Designing a minibinder against ribosomal protein bS20

The target is bS20 from Acidobacteriota, a protein of the small ribosomal subunit. Its site is mostly helical and rich in arginine, with histidines and some hydrophobic side chains among the charges.

Target sequence: MATIKGTKRQARKHHRQSLERRMRNKSVRTRVRRQMRAMRVAIADGNAEQVKALLPATLSVIDVGWRKGVLHRNTASRYKSRMAKQAQAVISGKEA

The starting binder, 88 residues long, meets the site with two helices: MEEEGEGEGEEERREELRRELREFLREMSERRDEYVREAEELERELEEGDLEEAEEIERKLDEVEDKLDQIPYLRDVYTDLMLYLIRQ

Predicted structure:
């Protein structure tokens, strides 16, 4: 049976776990966004060589974000699909 | 189970607390869904490729995702408190 003292202990546990989760999630999200921003810059510049260099790491980071529960399921799929399409257009040169 | 007023009063109190807990959990789920939709809209704005706006959009995403990260904490703390009060 829980007591008021036991309830305060549970709240401190939840708080500690929440802080740890926030830090891990924020770190993963930061990596995902930084990688995607680098890729979007390369795409906007039309830099096919940079796009080729960044694409595998970008897709991998998106997958990591999904596996760690940081990206929602539909978001990760949408990110990968759009990123691959835009990258392919730049690499092929057909959108020039 | 007591049939006197004490037993009825405690049972009614517990049912009230259970109703409040259900309502809170529904509200947390709705708030989470709202934040997810807001994040998805911001992500679409980011994908549309206006790099000059990207920094501001990412800042708004950080704010929304921080709120999303707090949902499990708020839910778990309130649930534990309500279950404690129900069992009193």
């Amino acid at each position: 049976m829980a007591t008021i003292k036991g309830t305060k202990r549970q709240a401190r546990k939840h708080h500690r776990q929440s802080l740890e989760r926030r830090m891990r999630n924020k770190s993963v999200r930061t990596r995902v966004r930084r990688q995607m921003r680098a890729m979007r810059v390369a795409i906007a510049d039309g830099n096919a060589e940079q796009v080729k260099a960044l694409l595998p790491a970008t897709l991998s980071v998106i997958d990591v974000g999904w596996r760690k529960g940081v990206l929602h399921r539909n978001t990760a799929s949408r990110y990968k699909s759009r990123m691959a399409k835009q990258a392919q257009a730049v690499i092929s040169g057909k959108e020039a | 189970m007591e049939e006197e007023g004490e037993g009825e009063g405690e049972e009614e109190r517990r049912e009230e607390l259970r109703r409040e807990l259900r309502e809170f959990l529904r509200e947390m789920s709705e708030r989470r869904d709202e934040y997810v939709r807001e994040a998805e809209e911001l992500e679409r704005e980011l994908e549309e490729g206006d790099l000059e706006e990207a920094e501001e959009i990412e800042r708004k995403l950080d704010e929304v995702e921080d709120k999303l990260d707090q949902i499990p904490y708020l839910r778990d703390v309130y649930t534990d408190l309500m279950l404690y009060l129900i069992r009193q």

All structures and changes in binding described here come from computation, not experiment. Each step mutates the working design, the best binder so far, and is compared with it.

1. If Glu58Asp/Asp69Glu/Asp76Asn/Leu81Val is introduced into the binder, binding is predicted to weaken. Binder Glu58 and Asp69 originally form salt bridges with target Arg37 and Arg29. Changing their lengths could misalign those pairs, but the variant cannot be placed reliably, so the cause is unresolved. The starting design stays.

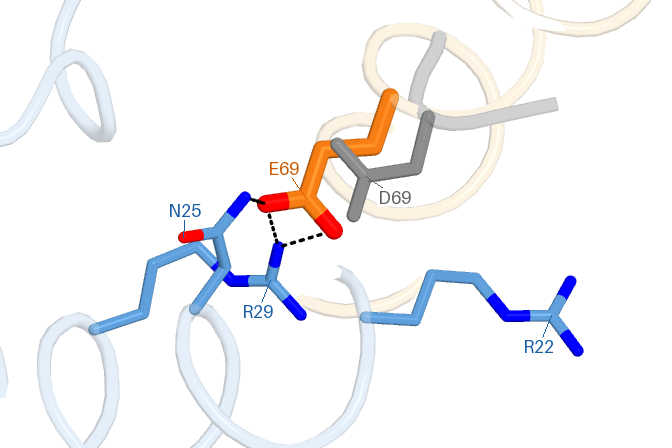
Asp69Glu beside target Arg22, Asn25 and Arg29, with the old side chain gray, the new one orange and target residues blue. In every panel, a dashed line is a polar contact in that particular model; a bond that most other predictions lack is treated as absent in the text.

2. In comparison to the working design, the binder carrying Glu47Met shows a predicted gain in affinity. In the first helix, Glu47 pairs with target Arg78 and Arg82. Methionine gives up those salt bridges, keeps contact with target Tyr79 and Arg82, and reaches Met36 and Met83. Covering this hydrophobic patch appears to be worth more than pairing charges. Met47 is carried forward.

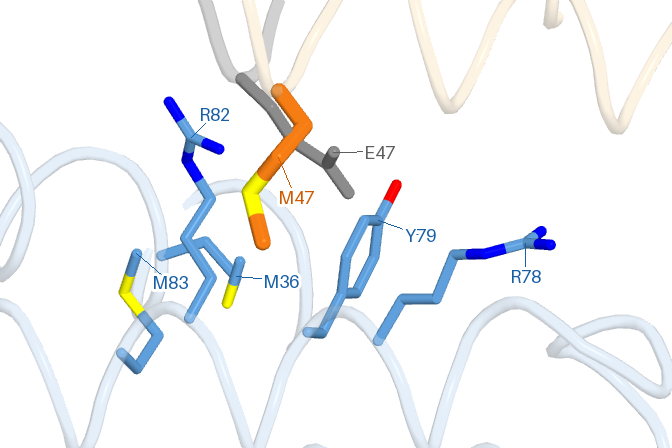
Glu47Met with target Met36, Arg78, Tyr79, Arg82 and Met83.

3. The interface after Glu43His/Leu46Trp/Asp80Leu is predicted to be far more stable. Binder His43 hydrogen-bonds to target Tyr79 instead of Thr75, while Trp46 spreads across target Met36, Arg40 and Tyr79. In the second helix, Leu80 trades a hydrogen bond to target His14 for contact with Thr7, Gln10 and Ala11. More buried surface probably helps, though the credit cannot be divided. All three mutations are kept.

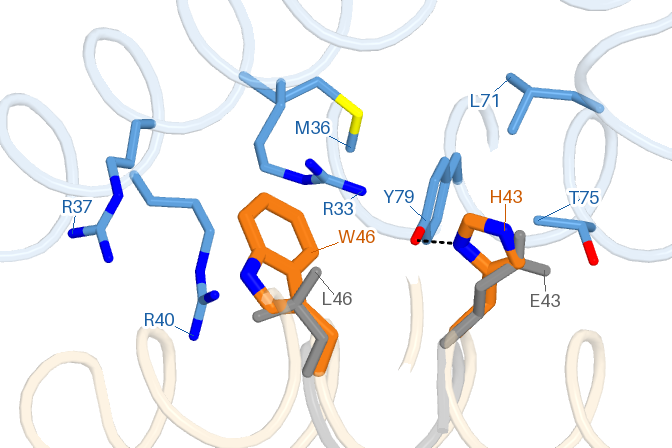
Leu46Trp and Glu43His with target residues including Met36, Arg40, Thr75 and Tyr79.

4. Asp62Thr/Asp69Glu/Leu80Met strongly disfavors predicted binding. Binder Thr62 loses the salt bridge to target Arg33, and Met80 shifts from target Thr7 toward His14. Glu69 retains the aspartate's polar contacts, so the lost charge pair and altered packing are the more visible suspects. The mutations are dropped.

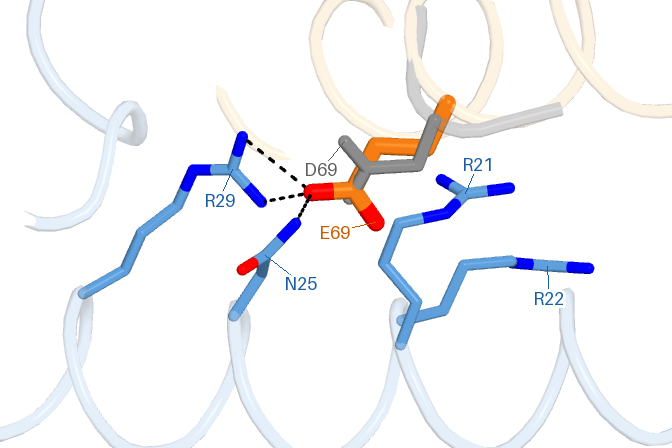
Asp69Glu with target Arg21, Arg22, Asn25 and Arg29.

5. With His43Glu/Ala54Glu/Val77Ile, binding is expected to weaken sharply. Binder Glu54 gains salt bridges to target Arg37 and Arg40, and Ile77 adds contact with target Ala11, but position 43 moves its hydrogen bond from target Tyr79 back to Thr75. The added contacts may not make up for losing the histidine. The working design stands.

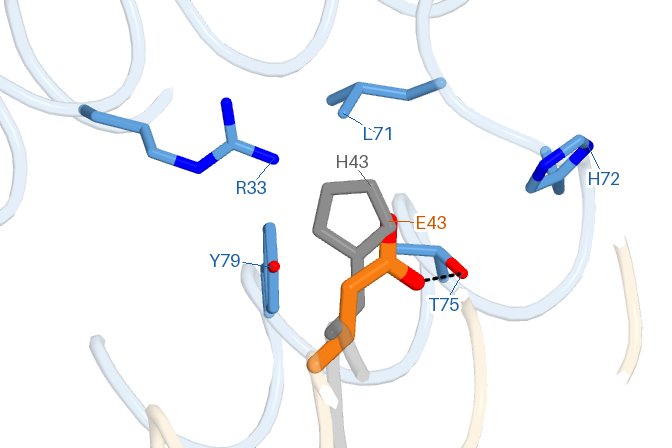
His43Glu with target Arg33, Leu71, His72, Thr75 and Tyr79.

6. The binder carrying Glu40Leu/Asp69Thr/Pro72Trp shows a large loss of predicted affinity and is set aside. Binder Glu40 and Pro72 only graze the target, whereas Asp69 engages target Asn25 and Arg29. Threonine cannot form the arginine salt bridge, but no dependable model of the complex emerges to test that explanation.

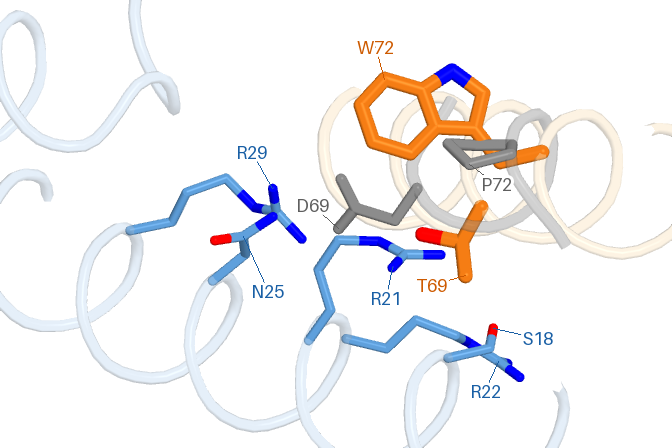
Asp69Thr and Pro72Trp, overlaid on the earlier design's pose, with target Ser18, Arg21, Arg22, Asn25 and Arg29.

7. After Asp50Glu/Leu51Phe/Pro72Ser, the modelled interface is much less stable. Binder loop position 50 stays peripheral, Phe51 loses contact with target Val41, and Ser72 finds no lasting partner. Binder Asp69 also lets go of target Asn25, perhaps because removing the nearby proline changes the helix geometry. Nothing is retained.

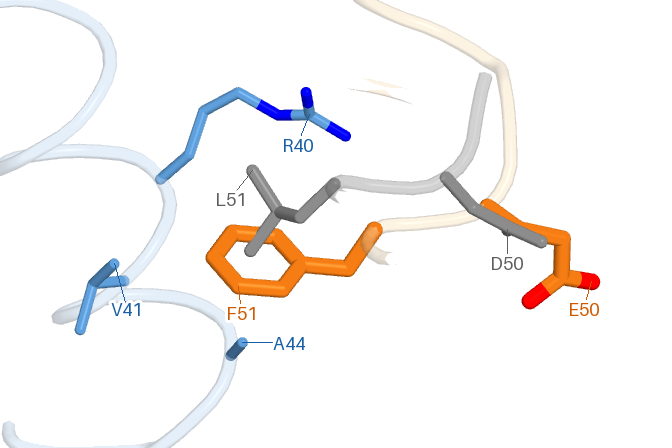
Leu51Phe and Asp50Glu with target Arg40, Val41 and Ala44.

8. His43Thr, within the binder's first helix, is predicted to disfavor binding strongly. Threonine still hydrogen-bonds to target Tyr79 but no longer reaches Thr75, and binder Trp46 loses its own contact with that tyrosine. This isolated mutation suggests that the histidine ring's shape matters alongside its hydrogen bond. His43 stays.

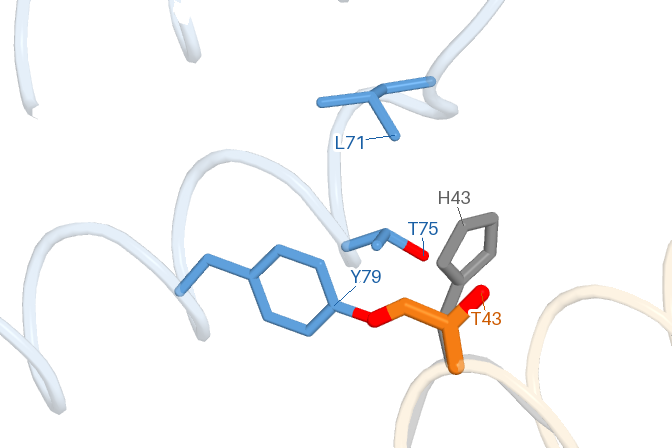
His43Thr with target Leu71, Thr75 and Tyr79.

9. If Val36Ile/Glu40Ala/Asp76Gly is introduced, computed binding weakens. Binder Ile36 still rests against target His72, but Ala40 loses an already faint contact and Gly76 mostly withdraws from target His14. Glycine also tends to destabilize helices, which may contribute. The variant is discarded.

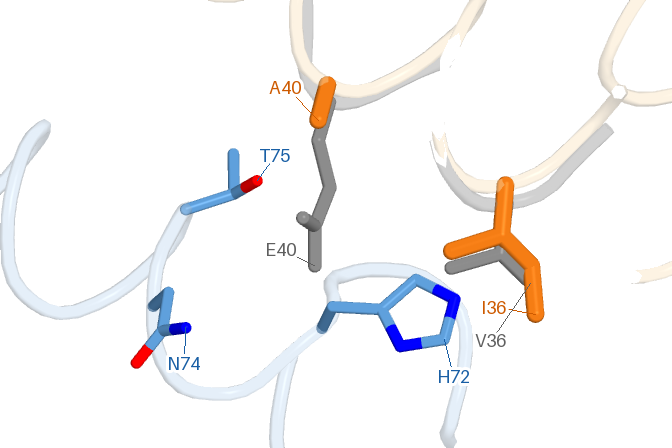
Glu40Ala and Val36Ile with target His72, Asn74 and Thr75.

10. Against the working design, Glu40Met/Met47Trp/Asp66Glu/Tyr84Phe brings a predicted gain in affinity. Binder Trp47 keeps target Tyr79 and Met83, gives up Arg82, adds Met36, Arg40 and Ile43, and hydrogen-bonds to Gln86. Binder Met40 settles against target His72, while Glu66 and Phe84 keep their predecessors' partners. The broad indole ring is the likeliest contributor, though it is not tested alone. All four mutations go forward.

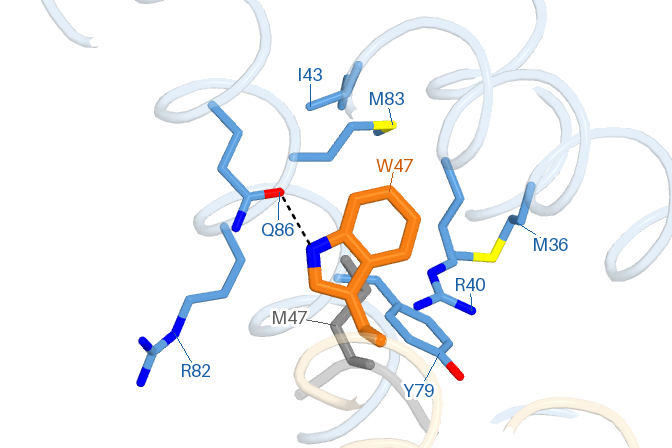
Met47Trp with target Met36, Arg40, Ile43, Tyr79, Arg82, Met83 and Gln86.

11. The interface after Met40Glu/Trp47Glu/Tyr73Ile is predicted to be far less stable, and its arrangement becomes uncertain. The mutations put charges back against target His72 and the hydrophobic patch, and remove the binder ring lying along target His14, His15 and Ser18. A penalty at position 47 would agree with step 2, but the other mutations may share the blame. None is kept.

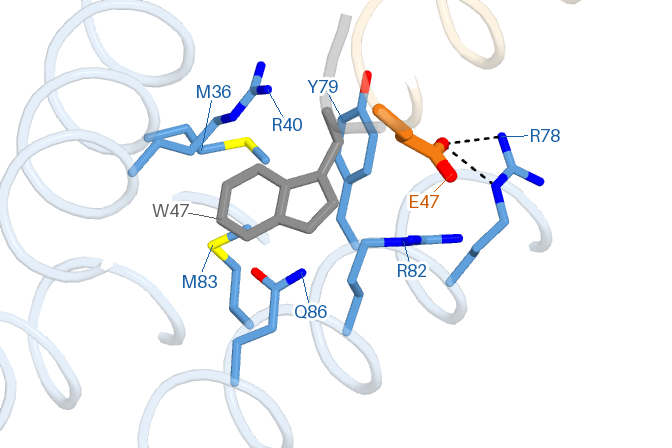
Trp47Glu with target residues including Met36, Arg78, Tyr79, Arg82 and Met83.

12. Asp50His/Leu51Phe/Gln70Glu has a roughly neutral influence on predicted binding. Binder Phe51 extends from target Arg40 to Val41 and Ala44, while positions 50 and 70 remain marginal. Phenylalanine thus seems tolerable here and may not explain the loss in step 7, although its surroundings differ. The working design is unchanged.

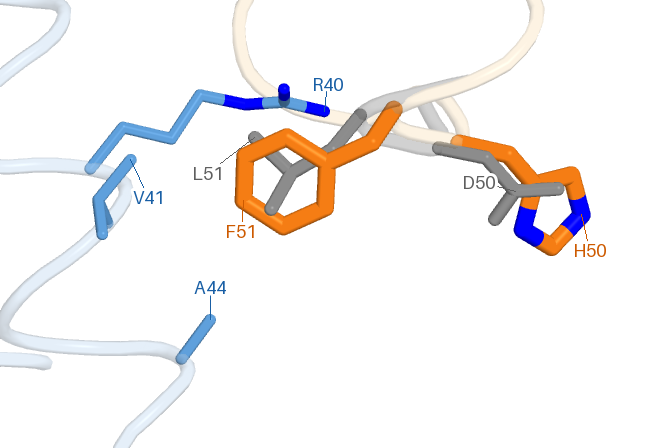
Leu51Phe and Asp50His with target Arg40, Val41 and Ala44.

13. If Trp46Glu is introduced, binding is expected to weaken greatly. Binder Trp46 lies against target Arg33, Met36, Arg37, Arg40 and Tyr79, and the glutamate variant has no convincing bound arrangement. Although arginines might seem to invite an acid, this spot apparently needs a broad surface against their long side chains and the neighboring hydrophobic groups. Trp46 stays.

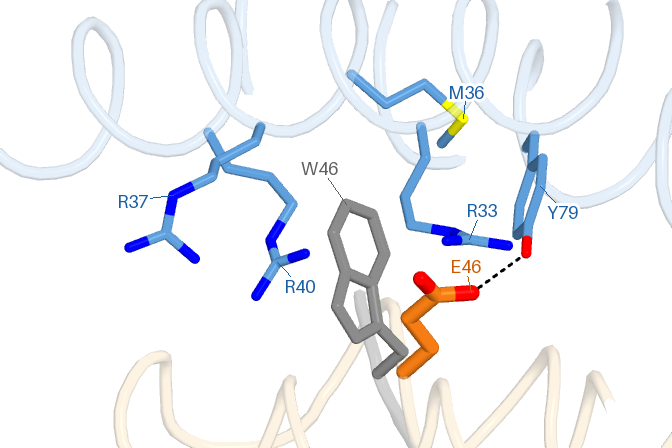
Trp46Glu with target Arg33, Met36, Arg37, Arg40 and Tyr79.

14. The binder carrying Glu48Phe/Asp69Pro/Asp76Asn shows a steep loss of computed affinity. It lacks the acids that paired with target Arg82 and Arg29, and proline may distort the second helix. These reasons remain conjecture because the complex cannot be modelled with confidence. The mutations are dropped.

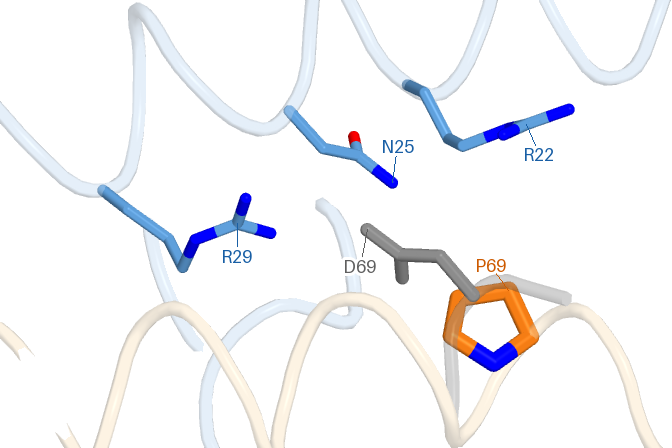
Asp69Pro with target Arg22, Asn25 and Arg29.

15. After Val36Leu/Asp62Glu/Pro72Ile, the predicted interface is much less stable. Binder Leu36 leaves target His72, and Glu62 loses the salt bridge to target Arg33 despite keeping its charge. As in step 7, replacing binder Pro72 coincides with Asp69 releasing target Asn25. Precise geometry seems to matter, and the working design stands.

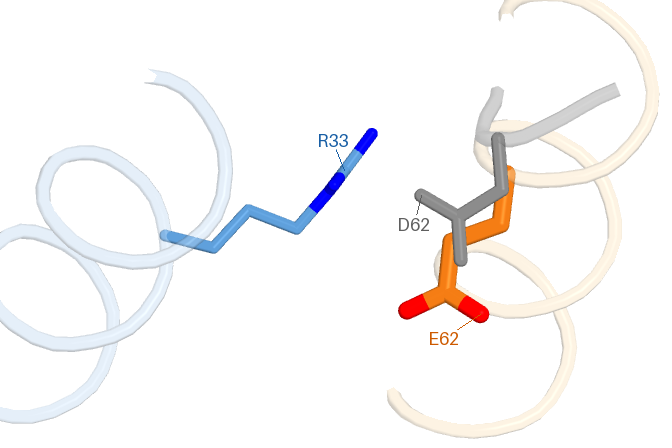
Asp62Glu with target Arg33.

16. Glu65Lys/Asp69Glu/Leu81Ser, within the binder's second helix, heavily disfavors predicted binding. Binder Glu65 and Asp69 both pair with target Arg29, so a lysine there plausibly turns attraction into repulsion. Binder Leu81 has no persistent target partner. The variant's placement is too uncertain to settle the cause, and it is not adopted.

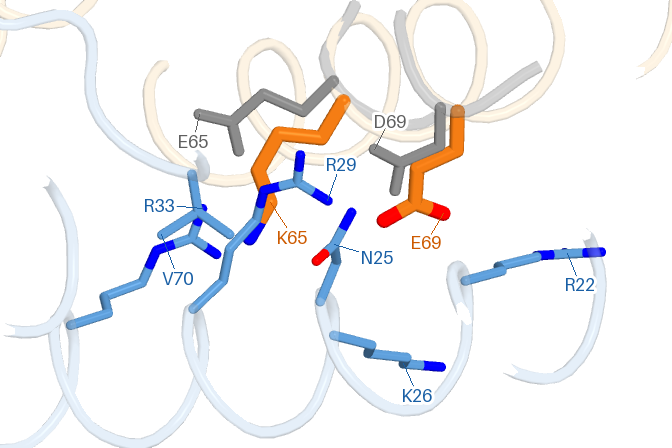
Asp69Glu and Glu65Lys, superimposed on the earlier design's pose, with target residues including Arg22, Asn25, Arg29 and Arg33.

17. With His43Phe/Glu65Gln/Asp76Glu, binding is predicted to weaken sharply. Binder Phe43 touches target Met36 and Tyr79 but loses Thr75 and the hydrogen bonds to Tyr79. Gln65 gives up its salt bridge to target Arg29. New hydrogen bonds, from Gln65 to the backbone of target Val70 and from Glu76 to target His14, apparently do not compensate. The variant is set aside.

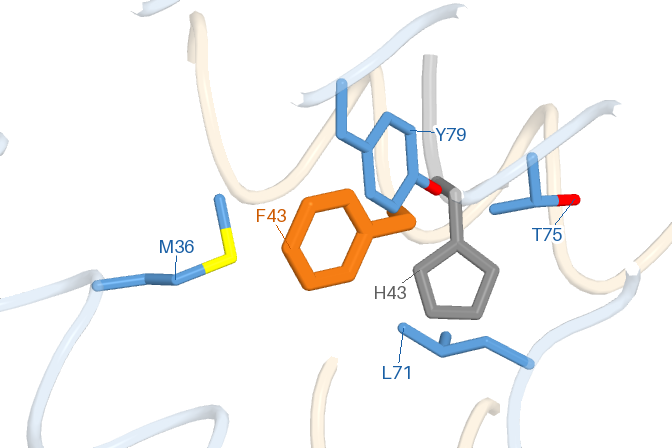
His43Phe with target Met36, Leu71, Thr75 and Tyr79.

The best design overall comes from step 10 and differs from the start by Glu40Met/Glu43His/Leu46Trp/Glu47Trp/Asp66Glu/Asp80Leu/Tyr84Phe. Its interface is modelled with confidence, and it is predicted to bind far better than the starting design.

Final sequence: MEEEGEGEGEEERREELRRELREFLREMSERRDEYVREAMELHREWWEGDLEEAEEIERKLDEVEEKLDQIPYLRDVYTLLMLFLIRQ

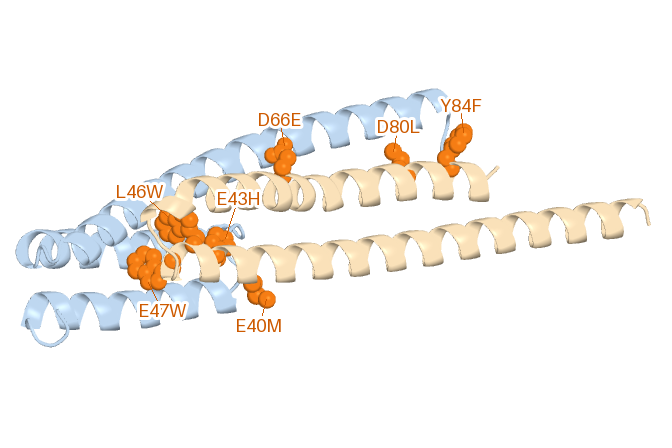
The whole final complex, with the target pale blue, the binder pale orange and side chains that differ from the start as orange spheres.

The predictions favor large hydrophobic side chains at binder positions 46 and 47, covering the target patch around Met36, Arg40, Tyr79 and Met83. Tryptophan fills both in the best design. At binder position 43 they favor histidine, the only residue tried that both reaches target Thr75 and hydrogen-bonds to Tyr79. Single mutations support the importance of all three positions.

Along the second helix, the favored design sets acidic Glu58, Asp62, Glu65, Glu66 and Asp69 against target Arg22, Arg29, Arg33 and Arg37, then covers the target's N-terminal stretch with Tyr73, Leu80 and Phe84. This evidence is less direct, since mutations there always come in groups.

The predictions argue against glutamate at binder position 46 or 47 and threonine at 43. More tentatively, they discourage replacing Asp62, Glu65, Asp69 or Pro72, even with one acid exchanged for another. Despite the target's positive charge, acids appear useful where they meet an arginine at the proper distance, and costly where they displace hydrophobic packing.